# Side-chain replacements in a minibinder against MobC

The target is the plasmid mobilization relaxosome protein MobC from a Cyclobacteriaceae bacterium: MARRKSPYPEQLLTRHIQTKVTEEVYQRLDELRGKSDCQTIGELARRILSKDKITLFHKDASLDGPMEELTSIRKELKAIGTNINQITHSFHLATTDTKKNFQALRIVEEYKKVGLRVDKLFELITQLSRKWLQK

The starting design is an 81-residue minibinder: DKMRRILEVILEILRILLEPLRPIAGVLEESIEIFRANRPSLTEEEIEFGEYAIEVIEEIKGSMEELAEVLEMVEEKKKQA

The two are predicted to dock like this:
Amino acid sequence: MARRKSPYPEQLLTRHIQTKVTEEVYQRLDELRGKSDCQTIGELARRILSKDKITLFHKDASLDGPMEELTSIRKELKAIGTNINQITHSFHLATTDTKKNFQALRIVEEYKKVGLRVDKLFELITQLSRKWLQK
Amino acid sequence: DKMRRILEVILEILRILLEPLRPIAGVLEESIEIFRANRPSLTEEEIEFGEYAIEVIEEIKGSMEELAEVLEMVEEKKKQA
């Protein structure tokens, strides 16, 4: 009885490569493996080196854009809050009603900046709510 | 996992929004007291600012209530995720 050999000898794994990576690199590769159609880190590494196509699950990628926008809003609001604290301090130090009213005008301008960021935040929340309901 | 992180950032932003609204409202409320104390001598521009400040304070109070409601909804959604 004749045994059938593989008809694709060029697909046989014939050479061994061994190396070490840092723990950080290993964790990144294992995280990528978990998001992919690869069963092991070795399989993932081989397909990367061979420039073979790797199928990735896209759920996490669909959230990268909103996360960047949220991070920017958080940074901008912290800066606005710092400005508001400075204006509030100047308001309380002012010695005349005219000087106090000037600081109140300044604080209204910062309030308008807050409103712009609130509008963007609610747009993002609405966008995310639609994705959550699709589940 | 990533959804939970996004909800946490949204919660942080909502709490950060409440921080500046209180000082803004406080400054404007004190300005209204100045407005009322000086009413006979105010210029037309000062009167218009005082009326505008009253509107802004009411808007801020409504916004704080809405933000608190949204914060509660996001917290509940985070527990479900």
């Amino acid at each position: 009885m004749a045994r059938r050999k593989s008809p694709y000898p060029e697909q046989l794994l014939t050479r061994h490569i061994q190396t070490k990576v840092t723990e950080e690199v290993y964790q990144r590769l294992d995280e990528l493996r978990g998001k992919s159609d690869c069963q092991t880190i070795g399989e993932l590494a081989r397909r990367i080196l061979s420039k073979d196509k790797i199928t990735l699950f896209h759920k996490d990628a669909s959230l990268d854009g909103p996360m960047e926008e949220l991070t920017s809003i958080r940074k901008e609001l912290k800066a606005i809050g710092t400005n508001i604290n400075q204006i509030t301090h100047s308001f309380h130090l002012a010695t005349t009603d005219t000087k106090k009213n000037f600081q109140a005008l300044r604080i209204v301008e910062e309030y308008k900046k807050v409103g712009l960021r609130v509008d963007k935040l609610f747009e993002l929340i609405t966008q995310l709510s639609r994705k959550w309901l699709q589940k | 996992d990533k959804m939970r992180r996004i909800l946490e950032v949204i919660l942080e932003i909502l709490r950060i929004l409440l921080e500046p609204l209180r000082p803004i409202a406080g400054v404007l409320e004190e300005s209204i007291e100045i407005f009322r104390a000086n009413r006979p001598s105010l210029t037309e521009e000062e009167i218009e600012f005082g009326e505008y400040a009253i509107e802004v304070i009411e808007e801020i109070k409504g916004s704080m209530e809405e933000l608190a409601e949204v914060l509660e909804m996001v917290e509940e959604k985070k527990k479900q995720a």

The site is a largely helical surface of the target, running from Asp60 to Trp132. The binder's first helix lies along most of it, while its second helix meets the stretch from Ala104 onward. Nothing here is measured; every structure and outcome is a computed prediction. Each mutant is compared with the parent sequence, meaning the best design up to that point.

## I6W and L28Y

Is predicted binding gained or reduced with I6W and L28Y? Greatly reduced. In the parent sequence, the binder's Ile6 rests against target Leu63 and Met67, and its Leu28 against target Ile107 and Val108. The mutant has no reliable modelled position on the target. Aromatic rings may be too bulky here, although either replacement could be responsible.

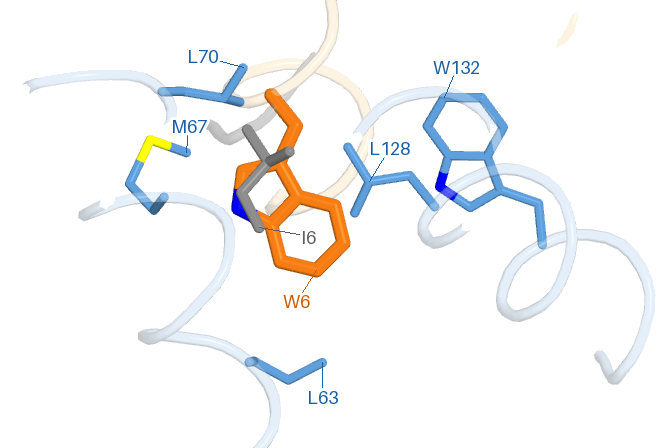
I6W near target Leu63, Met67 and Trp132, with the old side chain gray, the new one orange and target residues blue. These views use one predicted model apiece and draw its polar contacts as dashes; the discussion ignores those that don't recur across predictions.

## R5M and I13L

In which direction do R5M and I13L move predicted binding? Sharply downward. Binder Arg5 only grazes target Met67, whereas Ile13 sits among target Leu70, Ile73, Arg74 and Leu121. The mutant cannot be placed with confidence. Leucine branches farther from the backbone than isoleucine and may fit poorly, but the loss of Arg5 could also matter.

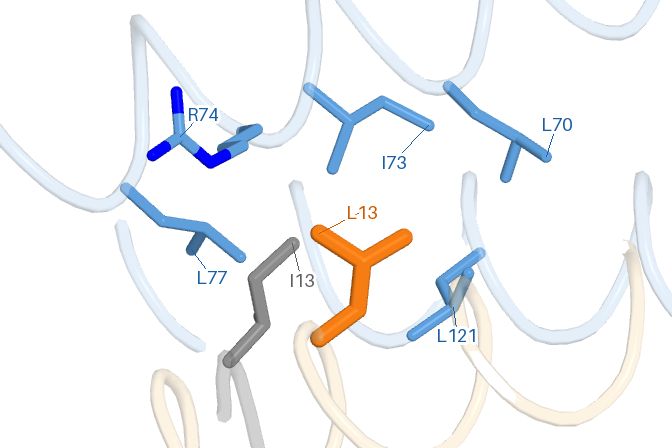
I13L with target Leu70, Ile73, Arg74 and Leu121.

## I24M and E59L

How do I24M and E59L change modelled binding? They leave it about as is. Binder Met24 reaches the same target residues as isoleucine: Ile84, Ile107 and Tyr111. At binder position 59, leucine lacks glutamate's hydrogen-bonding side chain but still lies against Tyr111, with a backbone hydrogen bond. Binder Ser63 also bonds to that tyrosine, perhaps compensating. Neither replacement is kept.

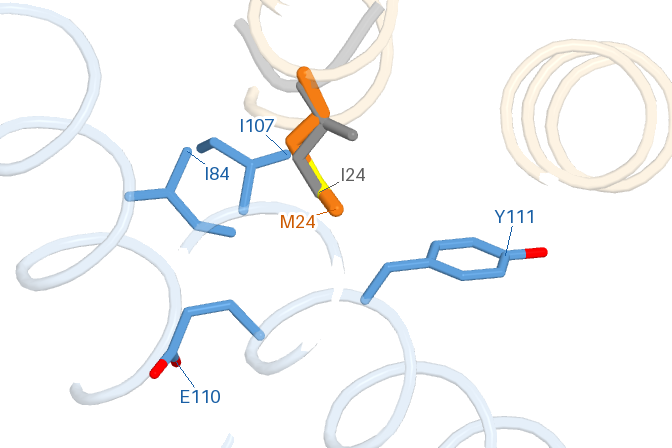
I24M with target Ile84, Ile107 and Tyr111.

## L7I

Is L7I deleterious to predicted binding? No, it is roughly neutral. Binder Leu7 leans on target Trp132, while isoleucine makes no lasting contact with the target. Binder Lys77 also leaves Trp132, and binder Arg5 settles against target Met67. These particular tryptophan contacts seem dispensable, but with nothing gained, Leu7 stays.

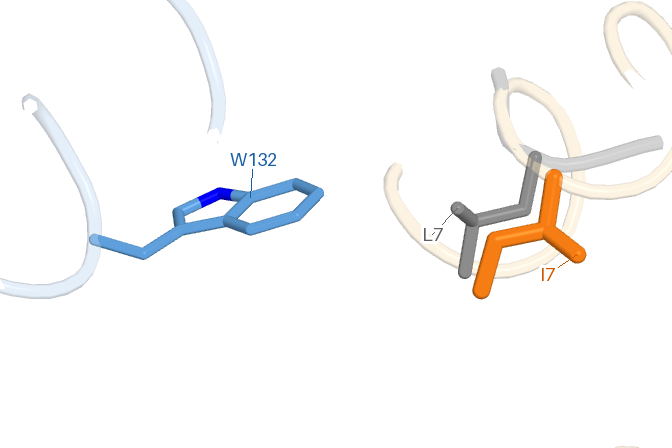
L7I beside target Trp132.

## V56I and E66R

Do V56I and E66R strengthen or weaken predicted binding? They strengthen it. Binder Val56 touches target Tyr111, and isoleucine, one carbon larger, reaches target Val108 as well. Binder Glu66 has no consistent partner on the target, whereas arginine lays its long side chain against Phe122. Both extend the second helix's coverage of hydrophobic surface, so the credit cannot be divided. This mutant becomes the parent sequence.

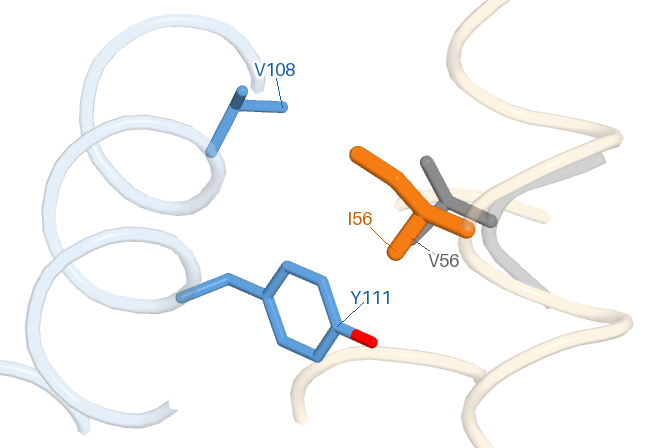
V56I with target Val108 and Tyr111.

## L21Y

Which way does computed binding go with L21Y? Far downward. Binder Leu21 only brushes target Tyr111, and with tyrosine in its place no dependable complex emerges. Light contact need not mean spare room: a rigid ring with a polar hydroxyl probably cannot be accommodated here.

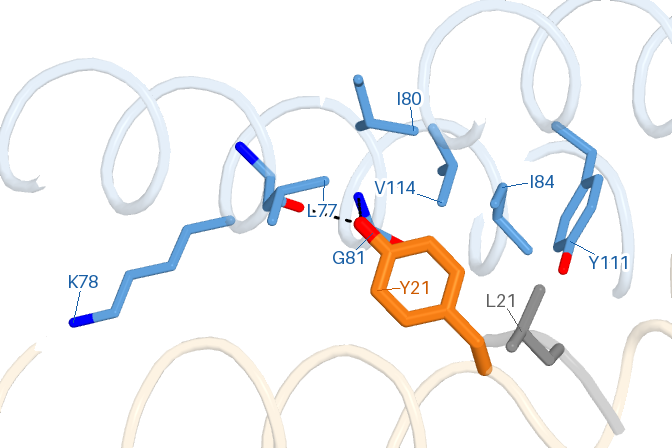
L21Y near target Leu77, Ile84, Tyr111 and Val114.

## S31L

What does S31L do to predicted binding? It erodes it severely. Binder Ser31 forms a hydrogen bond with target Asn101, and the leucine mutant has no convincing docked arrangement. Leucine removes the hydroxyl and adds nonpolar bulk beside an amide, and either effect could explain the loss.

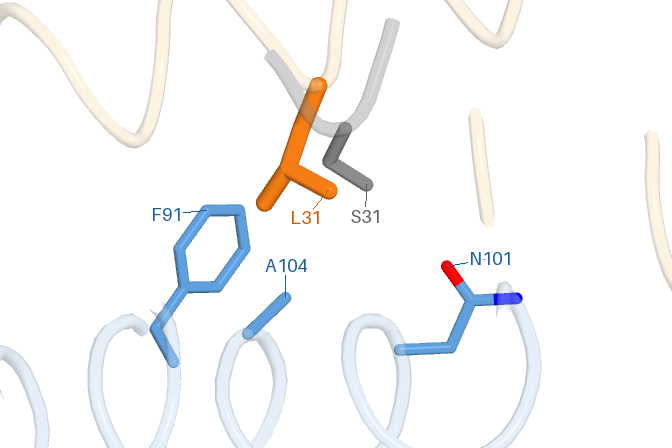
S31L with target Phe91, Asn101 and Ala104.

## I6L

Is I6L expected to harm binding? No, it makes little difference. At binder position 6, leucine meets target Leu63 and Met67 just as isoleucine does. This patch appears to accept either shape of a medium-sized aliphatic side chain. The parent sequence keeps Ile6.

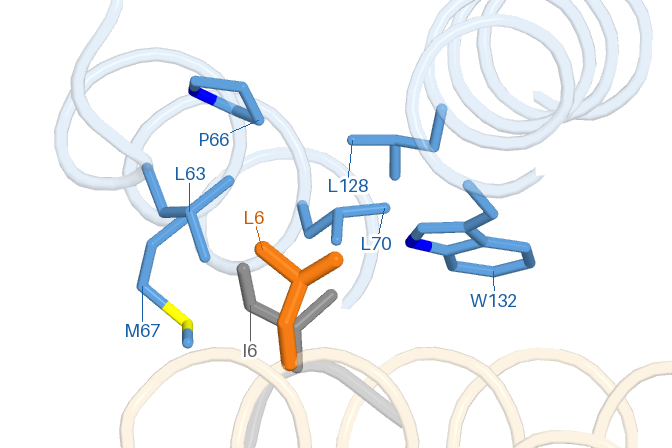
I6L with target Leu63, Met67 and Leu70.

## I13V

Is modelled binding gained or reduced with I13V? Gained. Binder Val13 retains target Arg74 and Leu121 but gives up Leu70 and Ile73. Elsewhere, binder Leu14 engages target Leu121, binder Ile16 meets target Arg74, and binder Glu30 forms a hydrogen bond with target His92. Trimming one carbon may let the helix seat better. Valine also preserves isoleucine's branching next to the backbone, unlike the leucine tried earlier with R5M. I13V is carried forward.

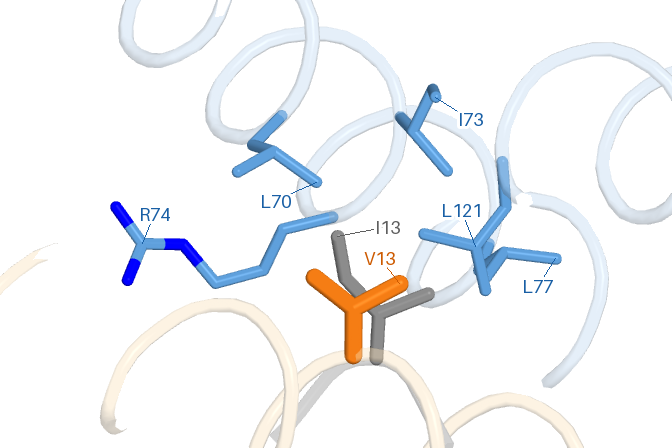
I13V with target Leu70, Ile73, Arg74 and Leu121.

## E12M

For the E12M mutant, where does predicted binding head? Steeply downward. Binder Glu12 both lies against target Arg74 and forms a salt bridge with it. Methionine keeps the touch but cannot pair with the charge, which suggests that the acidic group is what counts.

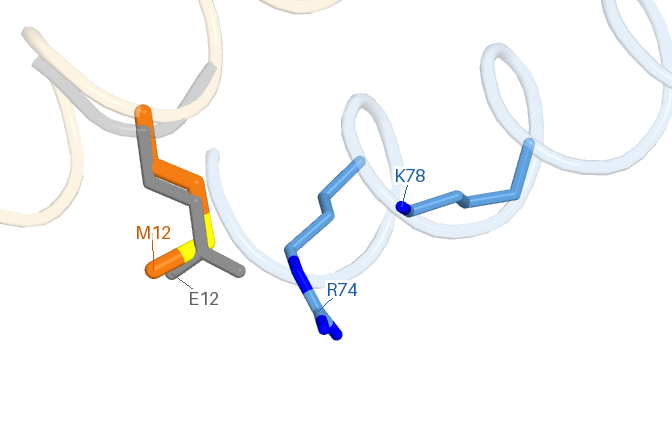
E12M with target Arg74 and Lys78.

## K2P

How does K2P affect computed binding? It hardly alters it. In the current parent sequence, binder Lys2 only skims target Asp60 and Leu63, and proline skims just Leu63. Proline is often tolerated at the very start of a helix, where its missing backbone NH costs little. It is not adopted.

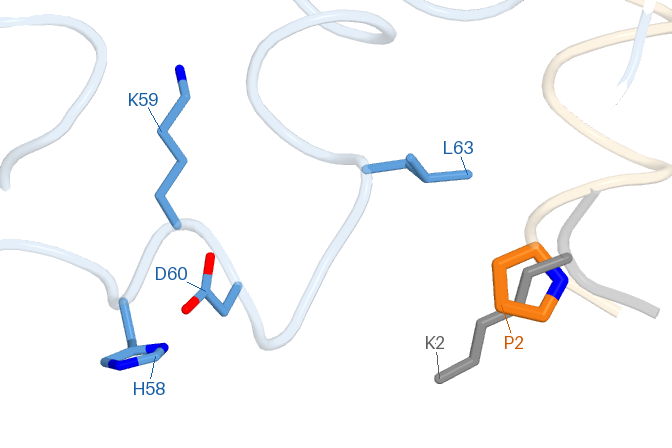
K2P near target Asp60 and Leu63.

## L17A

Is L17A deleterious to modelled binding? No; it is advantageous. Binder Leu17 presses against target Leu77 and Val118, while alanine makes only glancing contact with these and Val114. Its neighbors gain, however: binder Val13 reaches target Ile73, Leu14 reaches target Ile125, and Leu21 rests more fully on target Tyr111. The larger side chain may have been propping the helices apart. Ala17 joins the parent sequence.

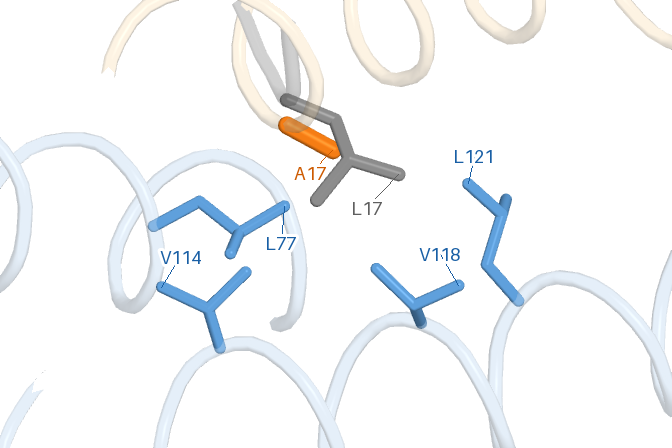
L17A with target Leu77, Val114 and Val118.

## E12D

Does predicted binding rise or fall with E12D? Neither; it is essentially unchanged. The binder's shorter Asp12 no longer lies along target Arg74 but keeps the salt bridge. Set beside E12M, this indicates that charge matters more than side-chain length here. Glu12 remains.

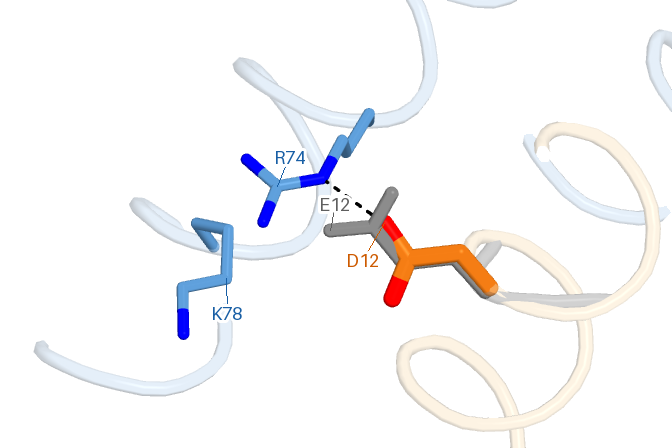
E12D with target Arg74 and Lys78.

## A17M and E59L

In which direction do A17M and E59L shift expected binding? Strongly downward. Where alanine makes only light contact, binder Met17 lodges against target Leu77, Arg117, Val118 and Leu121. Meanwhile binder Ile6, Val13 and Leu14 lose target Leu128, Ile73 and Ile125, respectively. Binder Leu59 forfeits glutamate's hydrogen bond to target Tyr111 and scarcely meets the ring. Methionine may be wedging the first helix away, though E59L could contribute.

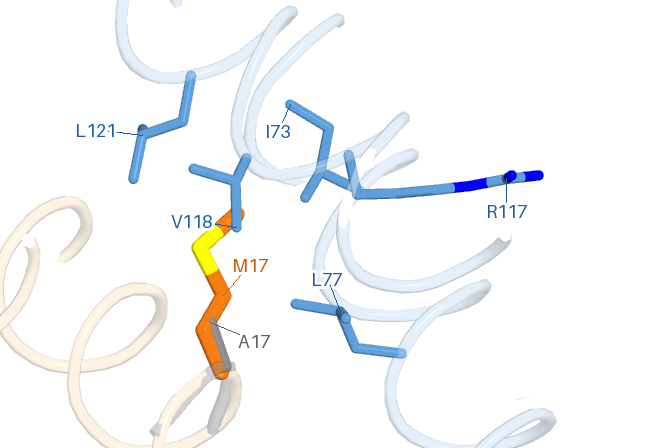
A17M with target Leu77, Arg117, Val118 and Leu121.

## I6L and A17M

What do I6L and A17M do to modelled binding? They erode it badly. Binder Leu6 keeps target Met67, Leu70 and Leu128, trading Leu63 for Pro66. Binder Met17 takes up the same partners as in the previous mutant, and Val13 and Leu14 again lose target Ile73 and Ile125. Since I6L alone is neutral in an earlier parent sequence, bulk at position 17 is the likelier cause.

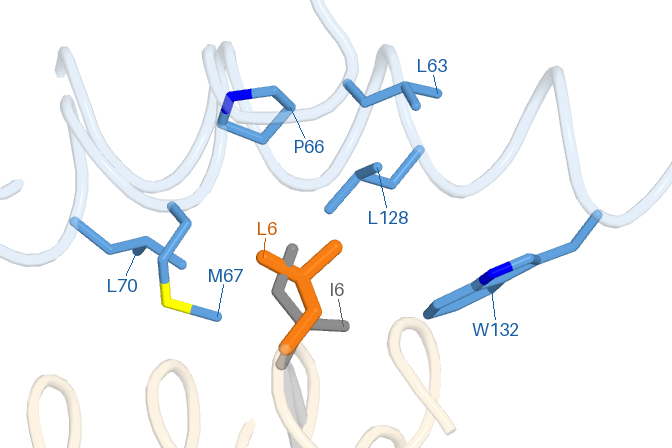
I6L with target Leu63, Pro66, Met67, Leu70 and Leu128.

## I60K

Is I60K deleterious to predicted binding? Yes, highly so. Binder Ile60 sits against target Tyr111. Lysine keeps that contact, touches target Gly115 and forms a salt bridge with target Asp119, while binder Glu30 pairs with target Lys100. But binder Ile6 loses target Leu70 and Leu128, and Val13 loses target Ile73. The new charge pairs apparently cannot repay poorer hydrophobic packing or the cost of drawing a charge out of water.

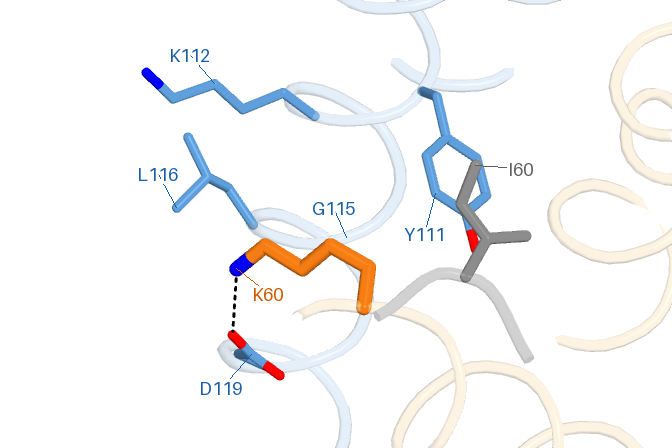
I60K with target Tyr111, Gly115 and Asp119, the old binder laid onto the new pose.

## P20A and V70T

Is computed binding gained or reduced with P20A and V70T? Gained. Binder Pro20 rests on target Ile84, whereas alanine only lightly meets Ile84 and Val114. Binder Thr70 keeps valine's contact with target Phe122 and adds Ile125. Binder Glu12 gains a salt bridge to target Lys78, and Leu21 and Pro23 reach target Val114 and Ile84, although Val13 loses target Ile73. Removing a mid-helix proline may ease the backbone, but neither replacement is tested alone. Both are kept.

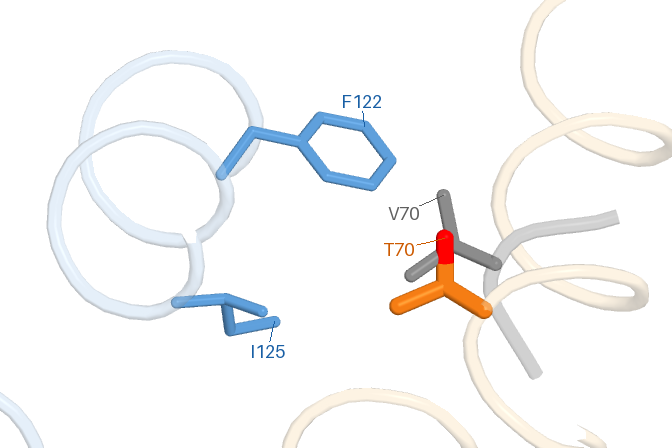
V70T with target Phe122 and Ile125.

## The resulting design

The best design overall carries I13V, L17A, P20A, V56I, E66R and V70T: DKMRRILEVILEVLRIALEALRPIAGVLEESIEIFRANRPSLTEEEIEFGEYAIEIIEEIKGSMERLAETLEMVEEKKKQA

It is predicted to bind far better than the starting design, and its interface is modelled with confidence.

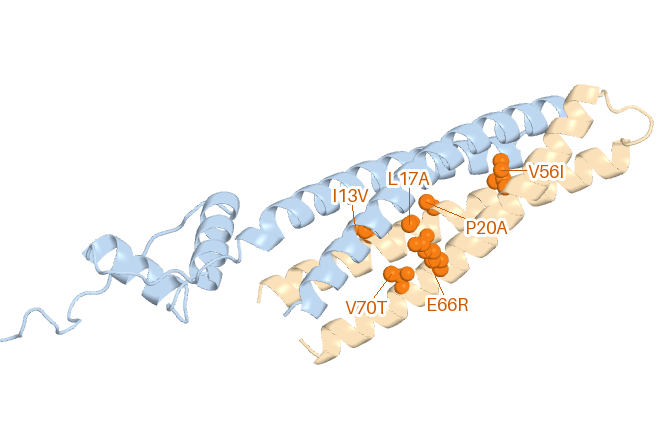
The whole final complex, with the target pale blue, the binder pale orange and side chains that differ from the start as orange spheres.

## What this target wants from a binder

The predictions favor a long, closely fitted aliphatic face. On the binder's first helix, Ile6, Ile10, Val13 and Leu14 cover the target surface around Met67, Leu70, Leu121 and Ile125, while Leu21, Ile24 and Val27 cover the region around Ile84, Ile107 and Tyr111. Smaller side chains are preferred in the middle: valine at 13, alanine at 17 and, together with Thr70, alanine at 20.

On the second helix, the models favor hydrophobic residues at binder positions 56 and 60 against target Tyr111, with Arg66, Leu67 and Thr70 around target Phe122. They also favor an acid at binder position 12, facing target Arg74 and Lys78, and serine over leucine at 31, near target Asn101. Binder positions 2 and 7 appear more forgiving.

The predictions argue against tyrosine at 21, lysine at 60 and probably methionine at 17, as well as the combinations I6W with L28Y and R5M with I13L. On this target, extra contacts from one side chain appear worthwhile only when the rest of the helix stays seated.